Designing a minibinder for a bacterial AraC-family regulator

How can a small protein grip a surface that mixes exposed backbone, nonpolar side chains and charges of both signs? This site, on a bacterial transcriptional regulator of the AraC family, offers a strand edge with helices nearby. Any polar group that a binder buries there gives up water and needs a partner in return. Nothing here is measured: the structures are computed, and every binding outcome is inferred from them.

Target sequence: MSVIESMVVDECVVNEPRVAIPRPEVHLVIGGGPSANRGLDIHVLGARRYVTRKTIRKGQWTVFARLQLGTAAAVLGMPASAVASHAVPVEDVWGAGEAQALYDQLATAASPDNAARILARVIAARRLTDCLLGDHSLLVREAAKKLPGANVCEVATHLGISERHLRRVFIETVGMSPKVLSRLMRFSRATDLARADRRTNWASIAAETGFYDQAHLIEEFRNFTGVTPDAFIHELSRSLGQRRPDPGMAPLSLATD

Starting binder, 63 residues: MTEAEIRRFPPDTQALVRKAARRGIDLTPAQADSLSDHLPPLGQEDTRRGRSYVMVRGKLVQL

This is the structural model for those sequences.
Amino acid sequence: MSVIESMVVDECVVNEPRVAIPRPEVHLVIGGGPSANRGLDIHVLGARRYVTRKTIRKGQWTVFARLQLGTAAAVLGMPASAVASHAVPVEDVWGAGEAQALYDQLATAASPDNAARILARVIAARRLTDCLLGDHSLLVREAAKKLPGANVCEVATHLGISERHLRRVFIETVGMSPKVLSRLMRFSRATDLARADRRTNWASIAAETGFYDQAHLIEEFRNFTGVTPDAFIHELSRSLGQRRPDPGMAPLSLATD
Amino acid sequence: MTEAEIRRFPPDTQALVRKAARRGIDLTPAQADSLSDHLPPLGQEDTRRGRSYVMVRGKLVQL
Repeated sequence: MSVIESMVVDECVVNEPRVAIPRPEVHLVIGGGPSANRGLDIHVLGARRYVTRKTIRKGQWTVFARLQLGTAAAVLGMPASAVASHAVPVEDVWGAGEAQALYDQLATAASPDNAARILARVIAARRLTDCLLGDHSLLVREAAKKLPGANVCEVATHLGISERHLRRVFIETVGMSPKVLSRLMRFSRATDLARADRRTNWASIAAETGFYDQAHLIEEFRNFTGVTPDAFIHELSRSLGQRRPDPGMAPLSLATD
Repeated sequence: MTEAEIRRFPPDTQALVRKAARRGIDLTPAQADSLSDHLPPLGQEDTRRGRSYVMVRGKLVQL
């Protein structure tokens, strides 16, 4: 069974700003630069509640391995809360010996794609040595499915456990509380809908995704991103992926609070 | 993924999901989220080169 949700290899061809969307999933990340074999960086990126903004330089490449929600503690050998909101060098997670072994293997990688395959094998081997994962990982994923449509109390009741127990499992295996995850999922859904629809109507998106109203949605976007919803979607269209800007959409939508 | 689920993603992500389905790879919403975080900007695909992978039967498969 794989604990890897997906992997991405990203190579920067032109200097550009990047926006790292806040995600509850833990990642293992390999970064390389112009001198790939000497410039390698391997870190664990814990659960994030806030946007990160940085400029990526031409020639830099990155491998992201996103772990399935609730599996990080087993892969890392420590609670997910220990890495939450941080980028932690892999030697601080797995120890100097295992980190050096990984660096040695990566030194033989002919390409970022080969580095991705090496990382995938290393992650898979750690999953096999920790057979205690199952129950908490499944509990978290089942809870996550229900959180968009229910409060934390209702979810805990449905799962047959106390809210305190559910919170403890979430801190250990995700690195954030069920309430914080619920808020982040709502924010992520709103972001996805706005990116999918040329004619964004934030009041409609708020209603569809479970915000109290448009003002609540705007407040949450400011909490997670530091900017308004329109400004954030514009930022993403320059950073992440294909957007089809409406030719009639005014640039001033970026200044909307 | 159902068609209703697919439509909630940006157009590039929808295309990726449908491309994978034609190859017999049924991406989950979580996988689609992960992959869409890294797709290049529209009309600027030459500003970066991205490759996406998922595990299929224990092997890392490029999409």

The starting binder pairs its first strand with the target's edge strand and rests its third helix alongside. Each candidate carries substitutions in the binder and is compared with the parent, the best design so far.

1. Problem: What follows from N in place of R, that is, R to N at position 49? This first-strand residue pairs its backbone with target E11 and forms a salt bridge to it. Solution: Predicted binding is much weaker, and no reliable complex emerges. The short, neutral asparagine probably cannot replace arginine's reach and charge.

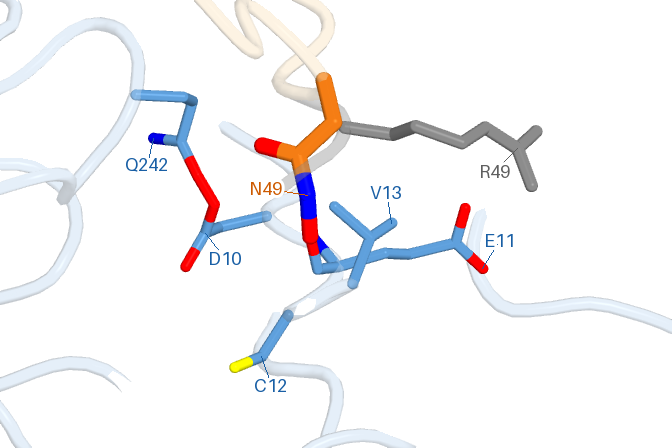
R to N at position 49, near target E11 and V13; close-ups show old side chains in gray, new ones in orange and target residues in blue. Only one of the repeated predictions is pictured each time, with dashes for its possible hydrogen bonds; the discussion ignores those that don't recur across predictions.

2. Problem: What does V to P at position 54 do? This first-strand valine only grazes target E5 and S6. Solution: Predicted binding is reduced, and the binder's placement becomes uncertain. Proline lacks a backbone NH and likely distorts the strand.

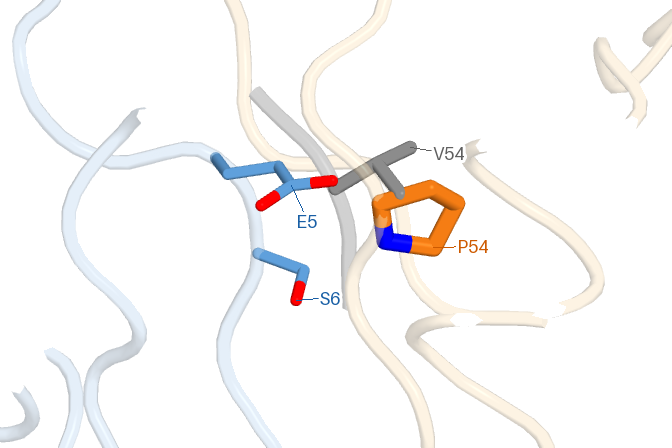
V to P at position 54, with target E5 and S6.

3. Problem: How does L to Y at position 60 fare? The leucine, in the second strand, packs against target M7, A116 and R117, and its backbone hydrogen-bonds to R117. Solution: Predicted binding drops sharply, with no dependable pose. A large ring with a polar tip may fit this patch poorly.

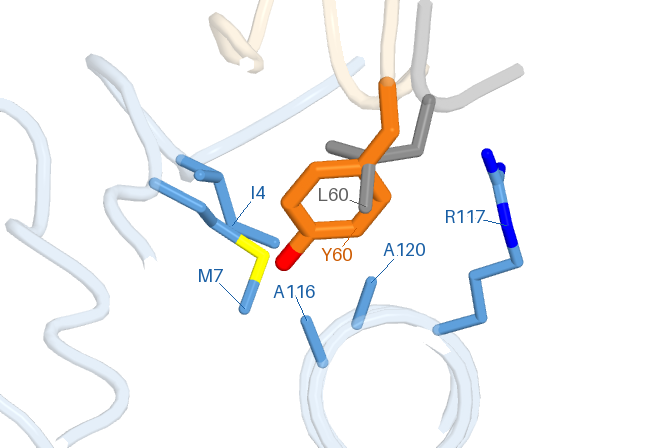
L to Y at position 60, overlaid on the parent's pose beside target M7, A116 and R117.

4. Problem: What comes of G to L at position 50? The first-strand glycine hardly meets target V9 and D10. Solution: Predicted binding is improved, and this candidate becomes the parent. L50 packs against target V8 and D10, though binder R51 stops packing on target D113. Leucine probably helps by covering bare surface and favoring strand geometry more than glycine does.

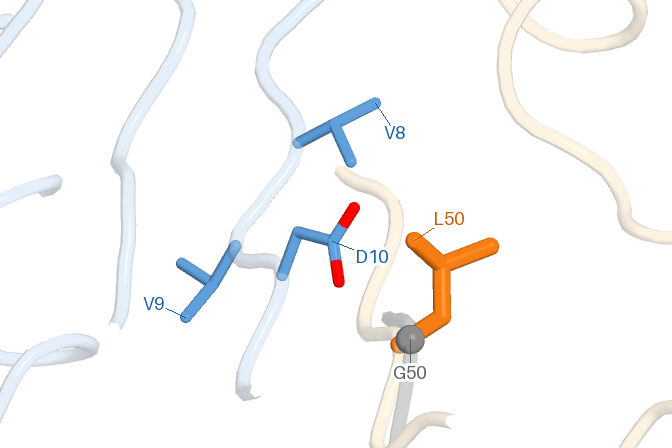
G to L at position 50, with target V8, V9 and D10.

5. Problem: What about L to D at position 60? In this parent the leucine touches target A120 as well as M7, A116 and R117. Solution: Predicted binding is much weaker, and the model finds no convincing arrangement. Despite nearby R117, a carboxylate likely pays heavily to enter this mostly nonpolar patch.

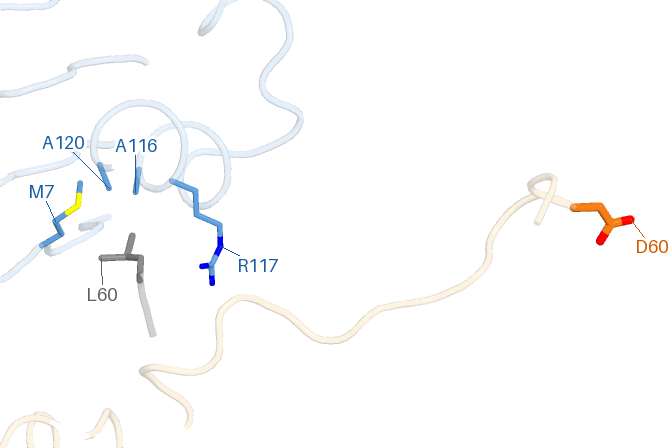
L to D at position 60, overlaid on the parent's pose near target M7, A116, R117 and A120.

6. Problem: How do Q to N at position 31, R to W at position 49 and L to I at position 60 act together? Third-helix Q31 packs on and hydrogen-bonds to target E5, R49 bridges to target E11, and L60 covers the patch by target A116. Solution: Predicted binding is greatly reduced, without a trustworthy pose. Losing arginine may contribute, as in candidate 1, but the effects cannot be separated.

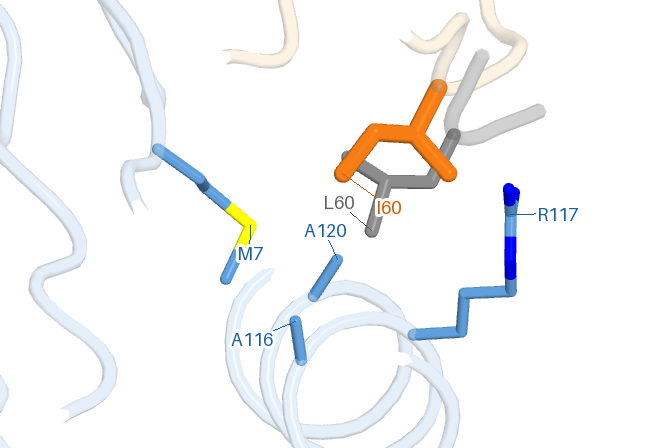
L to I at position 60, with target M7, A116, R117 and A120.

7. Problem: What is the effect of T to S at position 47? This loop threonine shares a backbone hydrogen bond with target V13. Solution: Predicted binding is essentially unchanged, so the parent stays. S47 holds no lasting contact, suggesting that the bond contributes little.

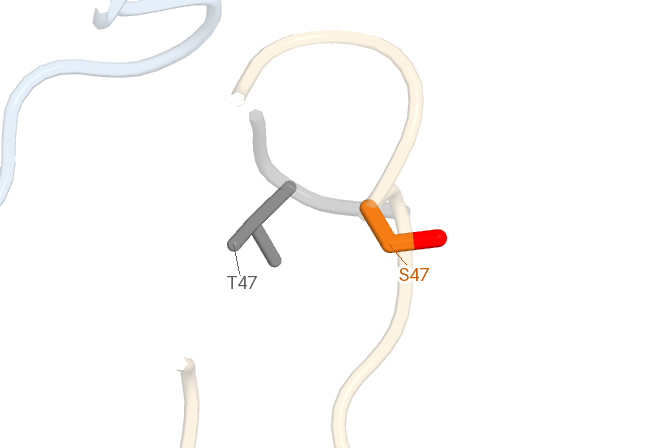
T to S at position 47, with the parent overlaid on the new pose and no target residue near enough to draw.

8. Problem: What happens with R to E at position 51? This first-strand arginine pairs its backbone with target V9 and forms salt bridges to target E11 and D113. Solution: Predicted binding falls steeply, and no pose is reliable. Glutamate between these acids presumably turns attraction into repulsion.

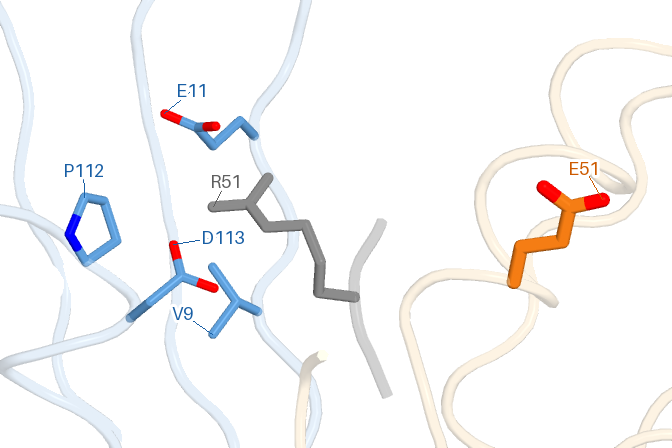
R to E at position 51, overlaid on the parent's pose among target V9, E11 and D113.

9. Problem: What does D to S at position 33 bring? In the parent, this third-helix aspartate just brushes target R66. Solution: Predicted binding is stronger, and the substitution is carried forward. S33 hydrogen-bonds to target R23, while binder Q44 gains contacts with target R238 and S239. A neutral hydroxyl may suit a spot flanked by basic R23 and acidic D192 on the target.

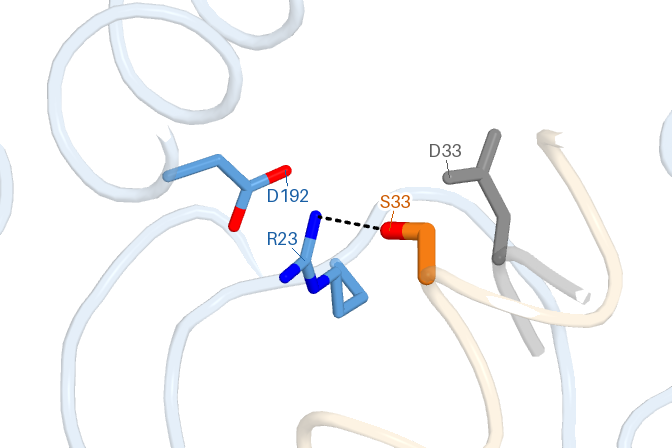
D to S at position 33, with target R23 and D192.

10. Problem: How does R to E at position 8 compare? This first-helix arginine packs on target L193, bridges to target E208 and lies near the like charge of target R189. Solution: Predicted binding stays about level, and the parent is retained. E8 still packs on L193 but now bridges to R189 and sits near E208. Each charge has a partner and an opponent, so the effects probably cancel.

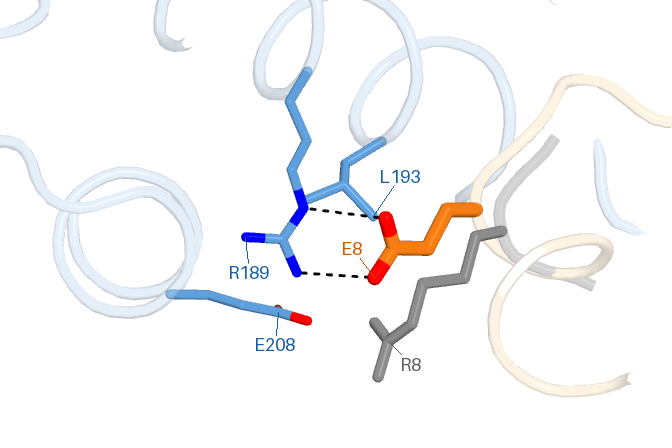
R to E at position 8, with target R189, L193 and E208.

11. Problem: What results from Y to Q at position 53? This first-strand tyrosine pairs its backbone with target M7, packs on target M7 and V9, and hydrogen-bonds to target D113. Solution: Predicted binding is much reduced, leaving the pose unresolved. Glutamine likely cannot supply both the ring's broad packing and its well-placed hydroxyl.

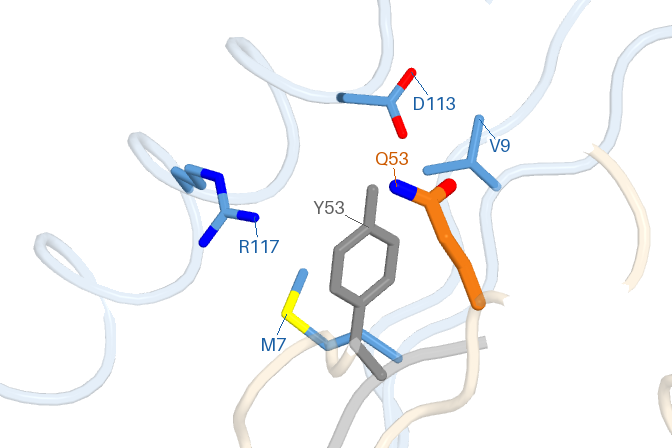
Y to Q at position 53, overlaid on the parent's pose near target M7, V9 and D113.

12. Problem: What about S to V at position 34, P to A at position 41 and Y to F at position 53? Third-helix S34 hydrogen-bonds to target S6 and R66, loop P41 skims target L236 and R238, and Y53 bonds to target D113. Solution: Predicted binding is far weaker. V34 and F53 pack against their neighbors but lose their side-chain hydrogen bonds, and A41 makes no stable contact. The missing hydroxyls are plausible causes, though neither is tested alone.

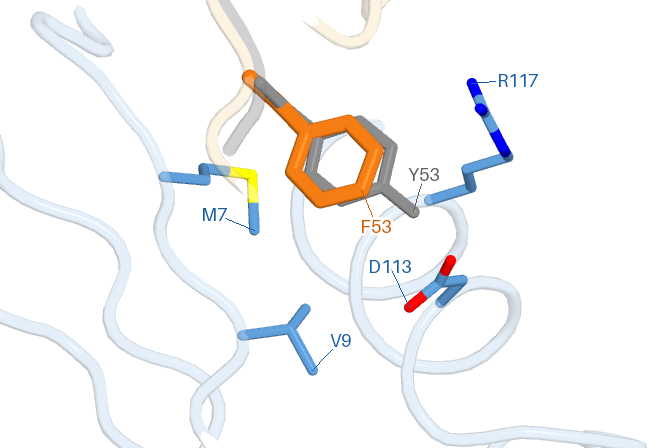
Y to F at position 53, with target M7, V9 and D113.

13. Problem: How do D to I at position 37, Q to D at position 44 and T to S at position 47 fare? Third-helix D37 bridges to target R23 and R66. In the loop, Q44 contacts target R238, S239 and L240, while T47 contacts target V13, V14, E16 and L240. Solution: Predicted binding is sharply reduced. I37 packs on target I21 and R23 without salt bridges, D44 disengages, and S47 keeps only L240. Since serine at 47 is tolerated in an earlier parent, the other substitutions are the likelier causes.

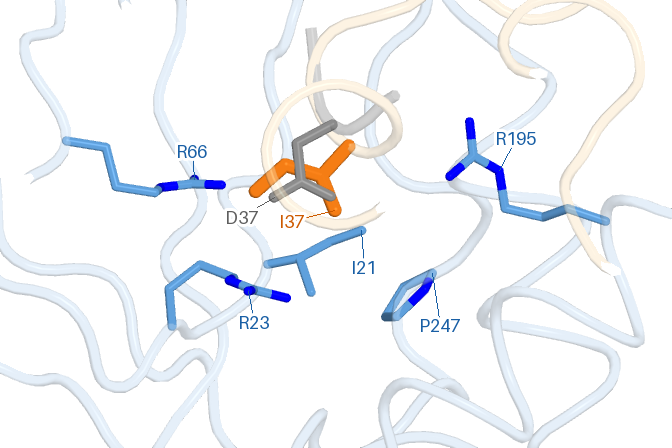
D to I at position 37, with target I21, R23 and R66.

14. Problem: What follows from D to S at position 12, L to F at position 35 and H to F at position 38? Second-helix D12 has no regular target partner. In the third helix, L35 packs on target S6, and H38 on target V8 and F64. Solution: Predicted binding is improved, and all three pass into the new parent. F35 reaches V8 as well as S6, F38 keeps histidine's partners, and S12 stays off the interface. Some loop contacts are lost and others gained. Better nonpolar packing around V8 is a reasonable explanation, but no substitution is isolated.

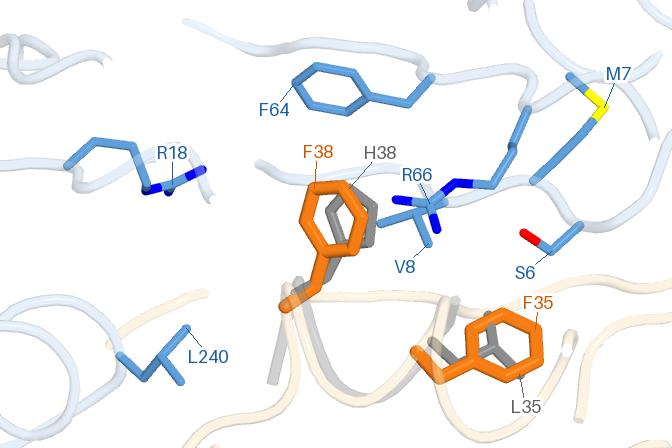
L to F at position 35 and H to F at position 38, with target S6, V8 and F64.

15. Problem: What do D to E at position 26, L to P at position 42 and T to S at position 47 do? All lie in loops; D26 and L42 have no consistent target contact, and T47 now only grazes target R243. Solution: Predicted binding is about the same, and the parent stands. None of the new residues engages the target steadily, which probably explains the tolerance.

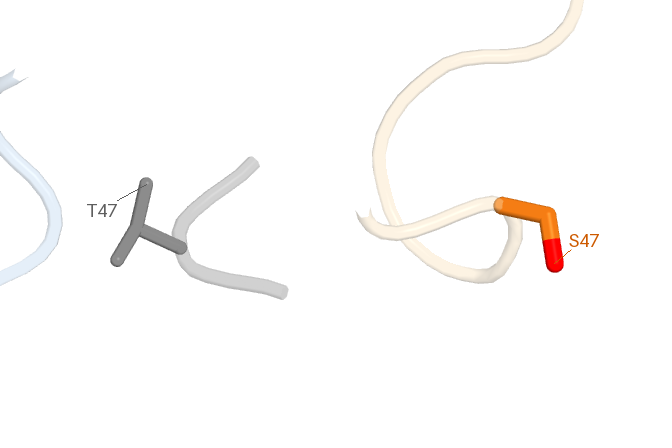
T to S at position 47, with the parent laid onto the new pose and no target residue close enough to show.

16. Problem: What comes of L to F at position 60? The leucine rests on target M7, A116 and R117. Solution: Predicted binding is weaker. F60 keeps those contacts and adds target A120, while binder P41 loses target L240. The contacts do not clearly explain the decline, though leucine's shape may simply fit better.

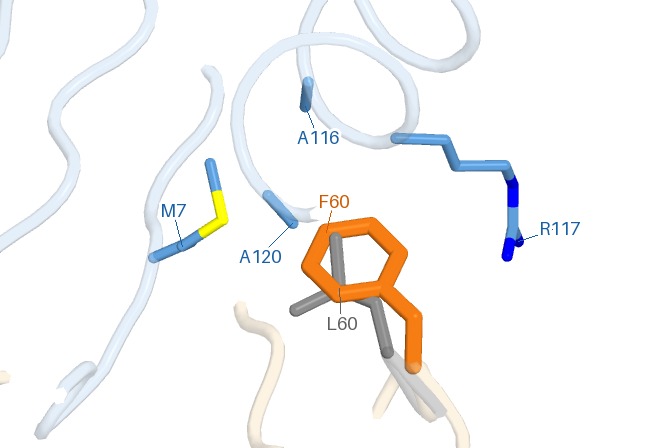
L to F at position 60, with target M7, A116, R117 and A120.

17. Problem: How do P to K at position 10, P to F at position 41 and R to I at position 48 combine? Among these loop residues, P10 packs on target D192 and R195, P41 packs on target L240 and G241, and R48 scarcely touches target E11. Solution: Predicted binding is reduced. K10 places a positive charge beside R195, F41 and I48 make only glancing contacts, and binder F9 loses D192. Repulsion and lost packing may both contribute.

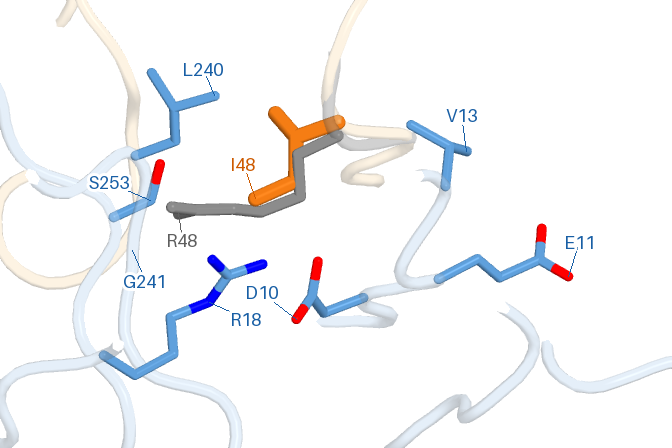
R to I at position 48, with target D10, E11, V13 and R18.

The best design is candidate 14, whose predicted binding is much stronger than the starting binder's, with a confidently modelled interface. It carries S12, S33, F35, F38 and L50.

Final binder: MTEAEIRRFPPSTQALVRKAARRGIDLTPAQASSFSDFLPPLGQEDTRRLRSYVMVRGKLVQL

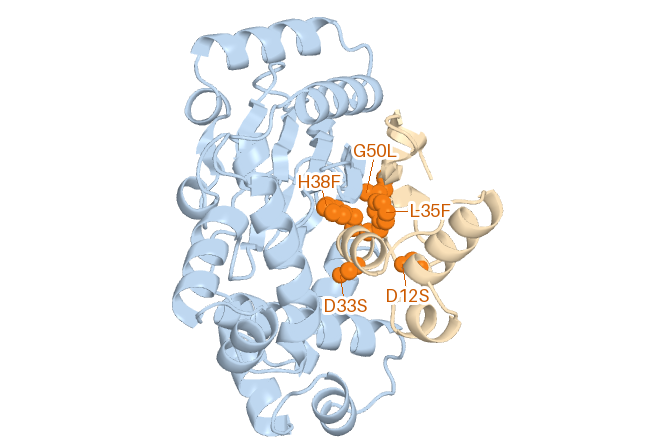
The final complex, with the target in pale blue, the binder in pale orange and side chains that differ from the start as orange spheres.

What does this target want? The predictions favor a binder strand whose positions 49, 51 and 53 pair with target E11, V9 and M7. They favor arginines at 49 and 51 near the target's acids, and tyrosine at 53 to combine packing with a hydrogen bond to target D113. Leucine is preferred over glycine at 50, and over every alternative tried at 60. On the third helix, a small neutral hydroxyl suits 33. With less certainty, because they change only in groups, the predictions favor phenylalanines at 35 and 38 around target V8, serine at 34, and aspartate at 37 facing target R23 and R66. Position 8 accepts either charge, and 47 tolerates serine. The predictions argue against proline at 54, an acid at 51, short or neutral replacements for R49, and acidic or aromatic side chains at 60.